# Notebook: an antibody Fv against CheW

The target is the CheW protein from Acetivibrio, and the binder is an antibody Fv made of a VH and a VL chain.

Target sequence: MSQQYVIFKLNDKYFGVNIAHVMEIIWPQKVFKVPDTPPYVEGLINVRGKVFALLNLKEKFRLPDTKVMDEEAKMIIVMINSKTLAFMVDVVEEIISIEDEEIVAVSDSSLSHCKKYLKGTAKFGDRSILLIDFEPILNETQK

Starting design: VH: DVQLQESGPSLVKPSQTLSLTCSVTGDSVTNDDWSWIRKFPGNRLEYMGYVFQDGRTYYNPSLKSRISITRDTSKNQYYLDLNSVTTEDTATYYCANVSGEYWGQGTLVTVSA VL: DIVLTQSPATLSVTPGNSVSLSCRASQSVYIMLHWYQQKSHESPRLLIKFTKVRLSGIPSRFSGSGSGTDFTLSINSVETEDFGMYFCQQSVRLHMTFGGGTKLEIK

This is the structural model for those sequences.
Amino acid sequence: MSQQYVIFKLNDKYFGVNIAHVMEIIWPQKVFKVPDTPPYVEGLINVRGKVFALLNLKEKFRLPDTKVMDEEAKMIIVMINSKTLAFMVDVVEEIISIEDEEIVAVSDSSLSHCKKYLKGTAKFGDRSILLIDFEPILNETQK
Amino acid sequence: DVQLQESGPSLVKPSQTLSLTCSVTGDSVTNDDWSWIRKFPGNRLEYMGYVFQDGRTYYNPSLKSRISITRDTSKNQYYLDLNSVTTEDTATYYCANVSGEYWGQGTLVTVSA
Amino acid sequence: DIVLTQSPATLSVTPGNSVSLSCRASQSVYIMLHWYQQKSHESPRLLIKFTKVRLSGIPSRFSGSGSGTDFTLSINSVETEDFGMYFCQQSVRLHMTFGGGTKLEIK
Repeated sequence: MSQQYVIFKLNDKYFGVNIAHVMEIIWPQKVFKVPDTPPYVEGLINVRGKVFALLNLKEKFRLPDTKVMDEEAKMIIVMINSKTLAFMVDVVEEIISIEDEEIVAVSDSSLSHCKKYLKGTAKFGDRSILLIDFEPILNETQK
Repeated sequence: DVQLQESGPSLVKPSQTLSLTCSVTGDSVTNDDWSWIRKFPGNRLEYMGYVFQDGRTYYNPSLKSRISITRDTSKNQYYLDLNSVTTEDTATYYCANVSGEYWGQGTLVTVSA
Repeated sequence: DIVLTQSPATLSVTPGNSVSLSCRASQSVYIMLHWYQQKSHESPRLLIKFTKVRLSGIPSRFSGSGSGTDFTLSINSVETEDFGMYFCQQSVRLHMTFGGGTKLEIK
């Protein structure tokens, strides 16, 4: 079975999220800080009257936090089972189709700390794409 | 059920200020990003600028010295002011939210001596 | 400014036939390319966002494709209600722009 994924970058790494879970792709919004949240929670954003938690995925995945103030940066809002979150990405690249059989388990030991957030990896051309499963992240942040 | 309605003059003299109002019903004007768009004779569409939820504005560089977009939360309206108009500003003016899901009906503004 | 060039300027089609409308960007807009329809005496109507995501209520005969600089709106089996103007629009940067439009008319 083939599914479509929105491909985006965090630093030099390629990630994908199933397009069926994407609500919005928007320009960076004003962030309202909330005290006493985990370090990977940037705050809240308000989009058309609805409030979303904004996560720092670079922090969550222990990636270098390079602050790129590029006009191409976006926020992506995802929804799974009525739970929502948002996150900043450096650029949204493309939408590609990936067959379920092309997805292989993450075997790289350097990624062991975020393996439960990854559906797996897939190749697209010369690129290795880390496919994110947002459901575990949503369950951790929606208390 | 969000509805937008433009109002204002249909005729403006050159060198004057064009002032338009967009009335928003069905949601608060603070709950979205709002734009002004115009369509010239010949079907060319142009974004003029936006007012964001947080009150920041963005203006098309070609209009930057002449344009102001403001809003009034108590009236649930946002506004366009375009200074020093010429006949080249003759167009149909639309208000719309930035995502493009809601549009007003449009109002034709003619700039003529 | 990101310039969007639509072709052809006018497209005449017999209802029941399929058409493709082209939009080319002067630089990459990635997937941030959207399609609007505007019929006579109406406001623009958003059909497709993010290259290929149809809005609710848009018939499945409309589809979008492309990425980067080359994009296509396809209408499979054109119906008489489909004629009018079609515009592409990009939102990759704050200075959003429209294409010049394609007029779809019934042959």

Every structure and every outcome below is computed, with no bench measurement behind it, so whether any of these designs really binds is unknown.

## VL CDR3

Trial 1 is S91T in VL, with residues counted sequentially along each chain. Ser91 sits in CDR3, where its backbone, not its side chain, hydrogen-bonds to Trp27 of CheW. Threonine keeps the hydroxyl and adds a methyl group.

The result is a predicted tie, and the starting design stays the working design. Thr91 makes the same backbone hydrogen bond to Trp27. Because that bond does not depend on the side chain, a small replacement here probably has little to disturb.

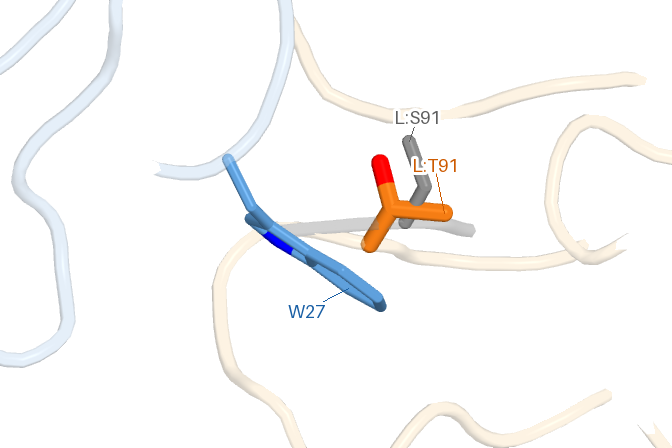
VL S91T, with the old side chain in gray, the new one in orange and the target's Trp27 in blue. The close-ups each come from a single predicted structure, whose polar contacts are dashed; a bond that most other predictions lack is treated as absent in the text.

Trial 2 stays in the same loop with R93K in VL. Arg93 packs on CheW Glu71 and forms salt bridges with Glu71 and Glu72. Lysine is also positively charged, but its charge sits on a smaller group.

This replacement brings a predicted loss, and the working design is unchanged. The model does not settle on a trustworthy placement for the new complex, so Lys93's contacts cannot be read. The positive charge is still there, so loss of charge does not explain the result.

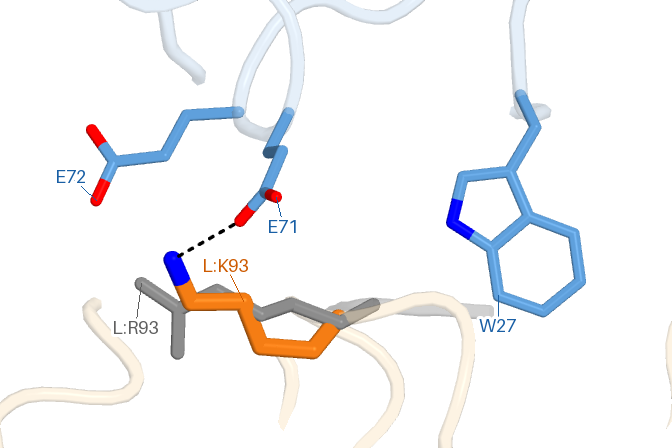
VL R93K, drawn with Trp27, Glu71 and Glu72 of the target.

## CDR2 of both chains

Trial 3 moves to VH with R56K. Arg56 lies in CDR2 but has no lasting contact with CheW in the model, so this replacement trades one positive side chain for another at the rim.

There is no clear predicted change, and the working design stands. Lys56 finds no lasting contact either. Nearby, VH Gln53 loses its hydrogen bond to the backbone of CheW Arg48, apparently without a net cost. A residue that does not engage the target probably has little to lose from a swap that conserves its charge.

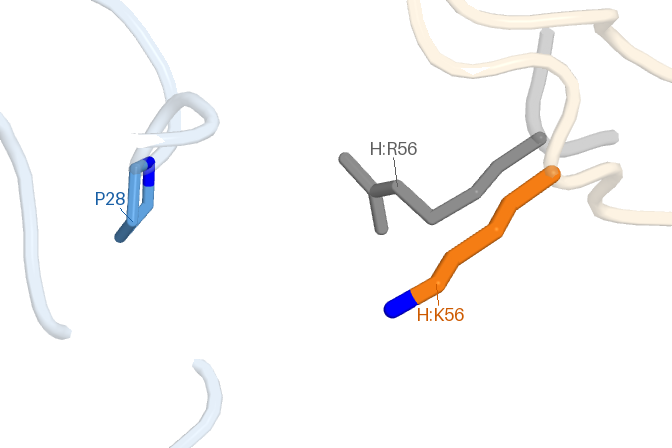
VH R56K, drawn with Pro28 of the target.

Trial 4 is V53Y in VL CDR2. Val53 is a small hydrophobic residue that only grazes Ile19 of CheW. Tyrosine is much larger, aromatic, and carries a hydroxyl.

The outcome is a predicted loss, so Val53 stays. Again the model gives no dependable placement, and there are no new contacts to compare. The added bulk may be hard to fit here, but that is a guess the contacts cannot confirm.

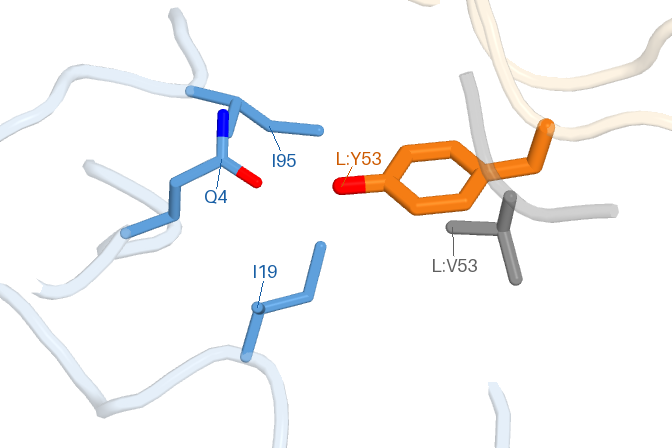
VL V53Y, drawn with Gln4, Ile19 and Ile95 of the target.

## VL CDR3 beside Trp27 and the glutamates

Trial 5 is L94K in VL. Leu94 packs on CheW Trp27, a hydrophobic side chain against a large aromatic one. Lysine keeps a flexible carbon chain but ends in a positive charge.

Here the model reports a predicted gain, and L94K is carried forward into the working design. Lys94 still packs on Trp27, so the contacts alone do not account for the improvement. One plausible reading is that lysine's carbon chain preserves the packing while its positive charge is favorable near an aromatic ring.

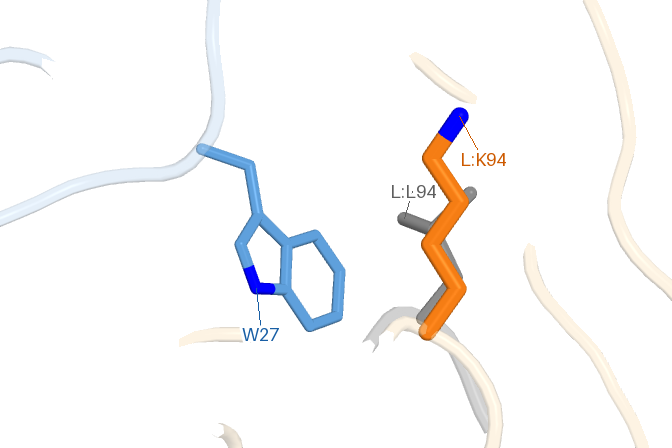
VL L94K, drawn with Trp27 of the target.

Trial 6 is R93K in VL once more, now with Lys94 beside it. As before, Arg93 packs on CheW Glu71 and forms salt bridges with Glu71 and Glu72.

This time the replacement gives a predicted tie, and Arg93 is kept. Lys93 packs on Glu71, but neither salt bridge appears. A positive charge close to the glutamates may be enough to hold the ranking level. The same replacement fared worse in the starting design, so its effect seems to depend on its surroundings, and the contacts do not show how.

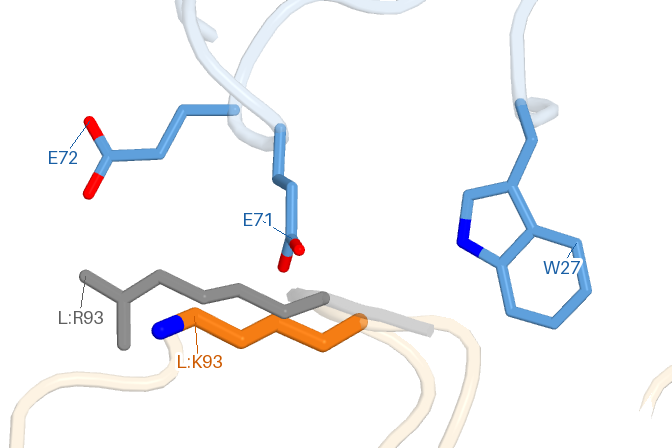
VL R93K in the design carrying L94K, drawn with Trp27, Glu71 and Glu72 of the target.

## CDR1 of both chains, and VL CDR2

Trial 7 is I31R in VL CDR1. Ile31 packs on Val92, Glu94 and Ile95 of CheW, a largely hydrophobic strand surface. Arginine is longer and charged.

The result is a large predicted loss, and Ile31 remains. No reliable placement emerges for the new complex. The likely reason is that a charged side chain is a poor substitute for a hydrophobic one against Val92 and Ile95, and the nearby Glu94 evidently does not make up for it.

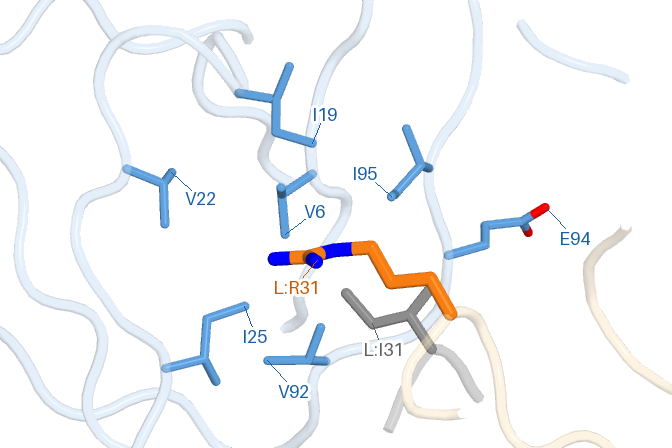
VL I31R, drawn with Val6, Ile19, Val22, Ile25, Val92, Glu94 and Ile95 of the target.

Trial 8 is D32P in VH CDR1. Asp32 packs on Arg48 of CheW, which places a negative side chain beside a positive one. Proline is uncharged and more rigid.

It ends in a predicted loss, and Asp32 stays in the working design. Pro32 keeps only a marginal contact with Arg48. Losing the negative charge beside Arg48 is a reasonable explanation, though proline may also alter the loop's shape.

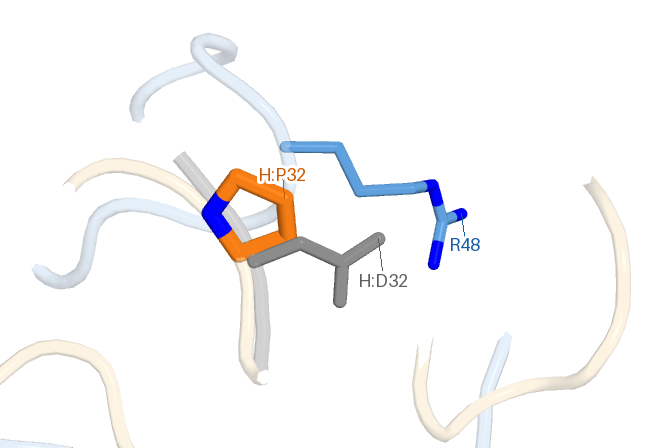
VH D32P, drawn with Arg48 of the target.

Trial 9 is N31E, next door in VH CDR1. Asn31 packs on CheW Gly49 and shares a backbone-to-backbone hydrogen bond with Arg48. Glutamate is longer and adds a negative charge.

The two versions come out level, a predicted tie, so Asn31 is retained. Glu31 hydrogen-bonds to Asn46 of CheW, while the earlier contacts with Arg48 and Gly49 are no longer seen. One polar arrangement appears to stand in for another, with no net advantage.

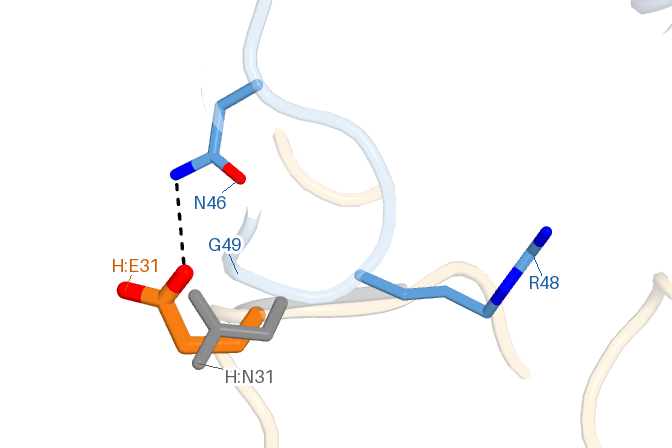
VH N31E, drawn with Asn46, Arg48 and Gly49 of the target.

Trial 10 is K52Q in VL CDR2. Lys52 packs on Gln4, Ile19 and Ile95 of CheW, so a charged residue rests against one polar and two hydrophobic neighbors. Glutamine is polar but neutral.

A predicted gain follows, and K52Q joins L94K in the working design. Gln52 hydrogen-bonds to Gln4 and still packs on Ile95, though its contact with Ile19 drops out. A neutral amide probably suits this mixed surface better than a full charge does, since it can pair with Gln4 without leaving a charge beside the isoleucines.

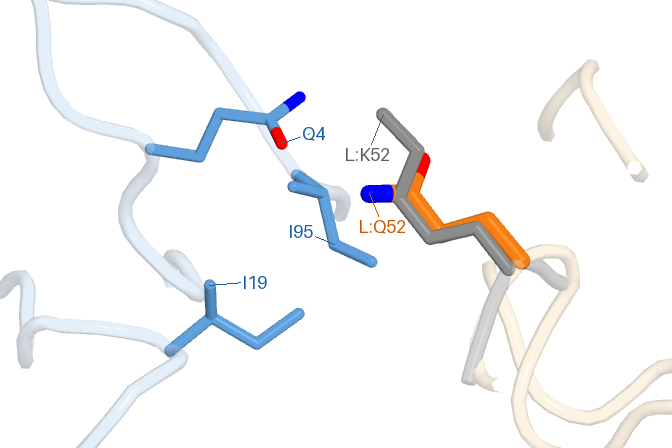
VL K52Q, drawn with Gln4, Ile19 and Ile95 of the target.

## VL CDR1 beside Glu72 and Glu93

Trial 11 is Y30M in VL. Tyr30 hydrogen-bonds to CheW Glu72 and packs on Glu72, Val91, Val92 and Glu93. Methionine is flexible and hydrophobic, with no hydroxyl.

The model returns a predicted loss, and Tyr30 stays for now. Met30 packs only on Val91 and Val92. Elsewhere, VL Arg93 loses its salt bridge with Glu72, while VH Asn31 gains a backbone-to-backbone hydrogen bond with Gly49. Methionine satisfies the valines but offers nothing polar to the glutamates, which may be why it falls behind.

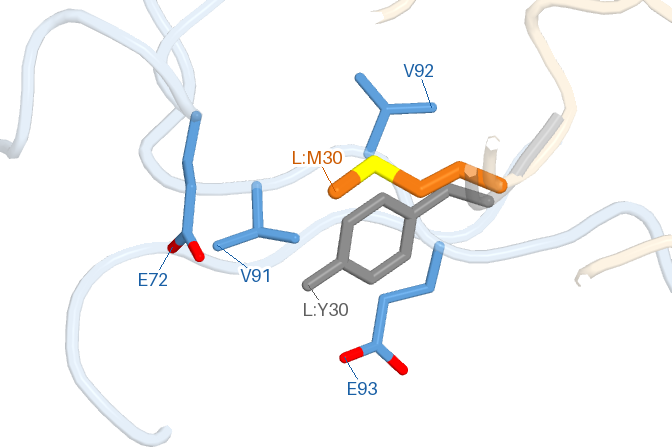
VL Y30M, drawn with Glu72, Val91, Val92 and Glu93 of the target.

Trial 12 is Y30R at the same VL position. The residue replaced is again Tyr30, with its hydrogen bond to Glu72 and its packing across the valines and glutamates. Arginine is long and positively charged.

It produces a large predicted gain, and Y30R is carried forward with L94K and K52Q. Arg30 forms salt bridges with CheW Glu72 and Glu93 and packs on Val91 and Glu93. Two smaller contacts also appear: VL Val92 packs on Glu72, and VH Asn31 makes a backbone-to-backbone hydrogen bond with Gly49. The simplest inference is that a positive charge suits a position flanked by two acidic residues.

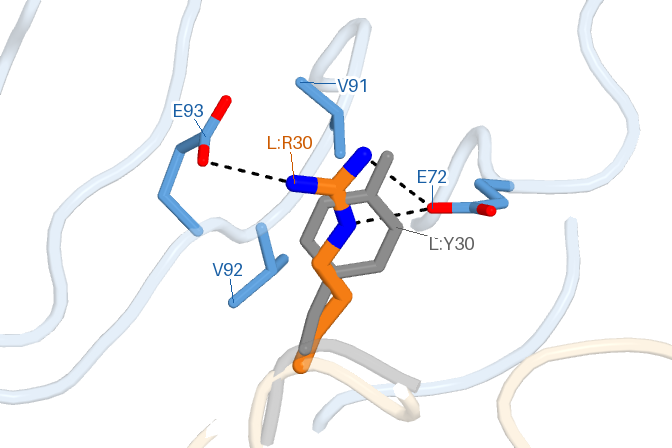
VL Y30R, drawn with Glu72, Val91, Val92 and Glu93 of the target.

## VH loops around Trp27 and Asn46

Trial 13 is Y50R in VH CDR2. Tyr50 packs on Trp27 of CheW, one aromatic residue against another. Arginine is charged and not aromatic.

This is a predicted loss, and Tyr50 stays. Arg50 hardly reaches Trp27, and VH Phe52 and Val98 lose their packing on it too. Asn31 gives up its backbone hydrogen bond with Gly49 but packs on Arg48. Losing the aromatic side chain probably weakens the modelled cluster around Trp27.

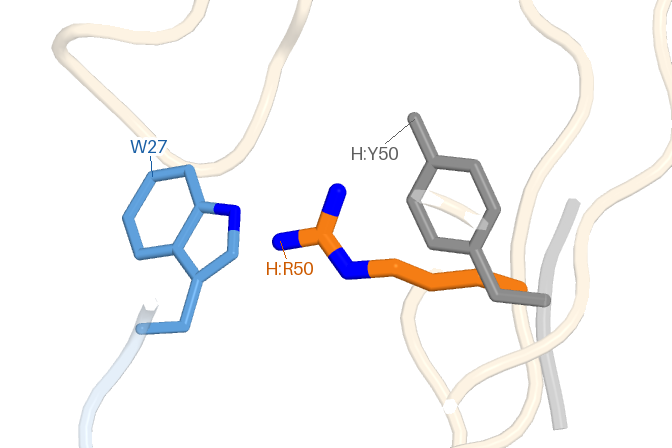
VH Y50R, drawn with Trp27 of the target.

Trial 14 is D54T in VH CDR2. Asp54 packs on Lys30 of CheW, a contact between opposite charges. Threonine is neutral and similar in size.

The comparison shows no clear predicted change, and Asp54 is kept. Thr54 also packs on Lys30. The packing seems to matter at least as much as the charge here, since removing the charge has no visible cost.

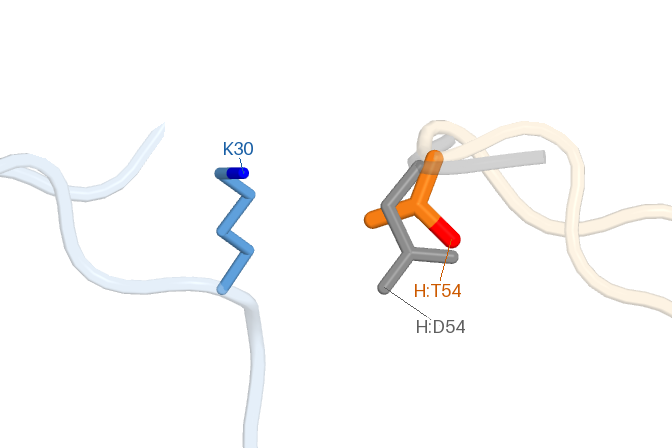
VH D54T, drawn with Lys30 of the target.

Trial 15 is V98I in VH CDR3. Val98 packs on CheW Trp27, and isoleucine is the same kind of side chain with one more carbon.

The outcome is a predicted tie, leaving Val98 in place. Ile98 packs on Trp27 as well. Either branched hydrophobic residue appears to serve, and the extra carbon brings no evident benefit.

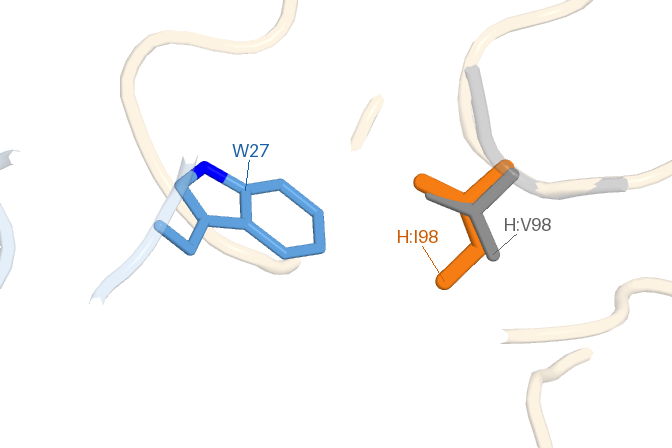
VH V98I, drawn with Trp27 of the target.

Trial 16 is Q53H in VH CDR2. Gln53 packs on CheW Asn46, and its side chain hydrogen-bonds to that residue's backbone. Histidine is also polar, but its ring has a different shape and reach.

The replacement gives a predicted loss, and Gln53 remains. His53 makes only faint contact with Gln29 and Asn46. VH Asn31 also loses a hydrogen bond to Asn46, and VL Arg93 no longer packs on Glu72. The lost hydrogen bond to Asn46 is the likeliest cause, since histidine does not replace it.

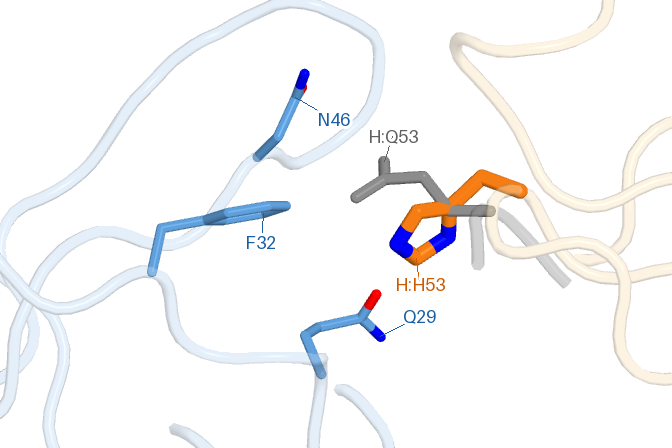
VH Q53H, drawn with Gln29, Phe32 and Asn46 of the target.

## The best design

The best design is the one reached in trial 12, the start plus L94K + K52Q + Y30R, all in VL. It shows a large predicted gain over the starting design, and its modelled interface is confident.

Best design: VH: DVQLQESGPSLVKPSQTLSLTCSVTGDSVTNDDWSWIRKFPGNRLEYMGYVFQDGRTYYNPSLKSRISITRDTSKNQYYLDLNSVTTEDTATYYCANVSGEYWGQGTLVTVSA VL: DIVLTQSPATLSVTPGNSVSLSCRASQSVRIMLHWYQQKSHESPRLLIKFTQVRLSGIPSRFSGSGSGTDFTLSINSVETEDFGMYFCQQSVRKHMTFGGGTKLEIK

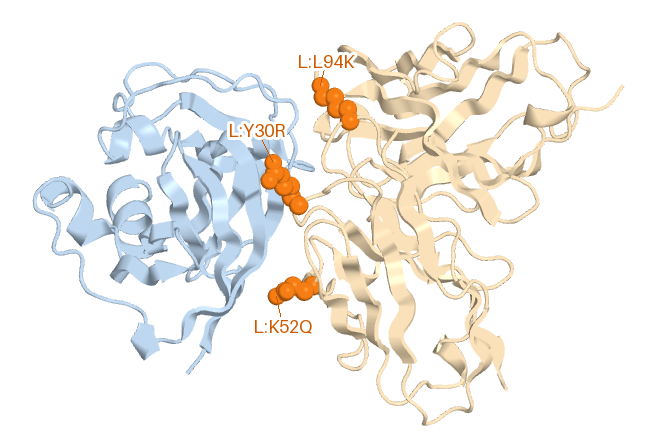
The whole final complex, with the target in pale blue, the binder in pale orange and the side chains that differ from the start as orange spheres.

## What CheW wants from a binder

The predictions favor positive charge facing Glu71, Glu72 and Glu93. At VL position 30, arginine does far better than tyrosine, and methionine does worse. At VL position 93, arginine is the safer choice, because lysine loses ground in one background and ties in another.

Trp27 favors a hydrophobic and aromatic surround. VH position 50 should stay tyrosine rather than arginine, and VH position 98 accepts valine or isoleucine. Positive charge is not excluded everywhere near Trp27, since lysine at VL position 94 is predicted to beat leucine.

Against Val92 and Ile95, VL position 31 calls for a hydrophobic side chain, and arginine there is the costliest replacement tried. Next to it, VL position 52 favors neutral, polar glutamine over lysine, and VL position 53 favors small valine over tyrosine.

Around Asn46 and Arg48, the predictions favor keeping glutamine at VH position 53 and aspartate at VH position 32. VH positions 31, 54 and 56 and VL position 91 tolerate the single replacements tried. VH Phe52 and VL Met32, Phe50 and Met96 also make contacts in the model but are never varied, so their best side chains remain open.

The main things to avoid are charge against the hydrophobic strand, loss of the aromatic residue at VH position 50, and a purely hydrophobic side chain where the glutamates could be paired.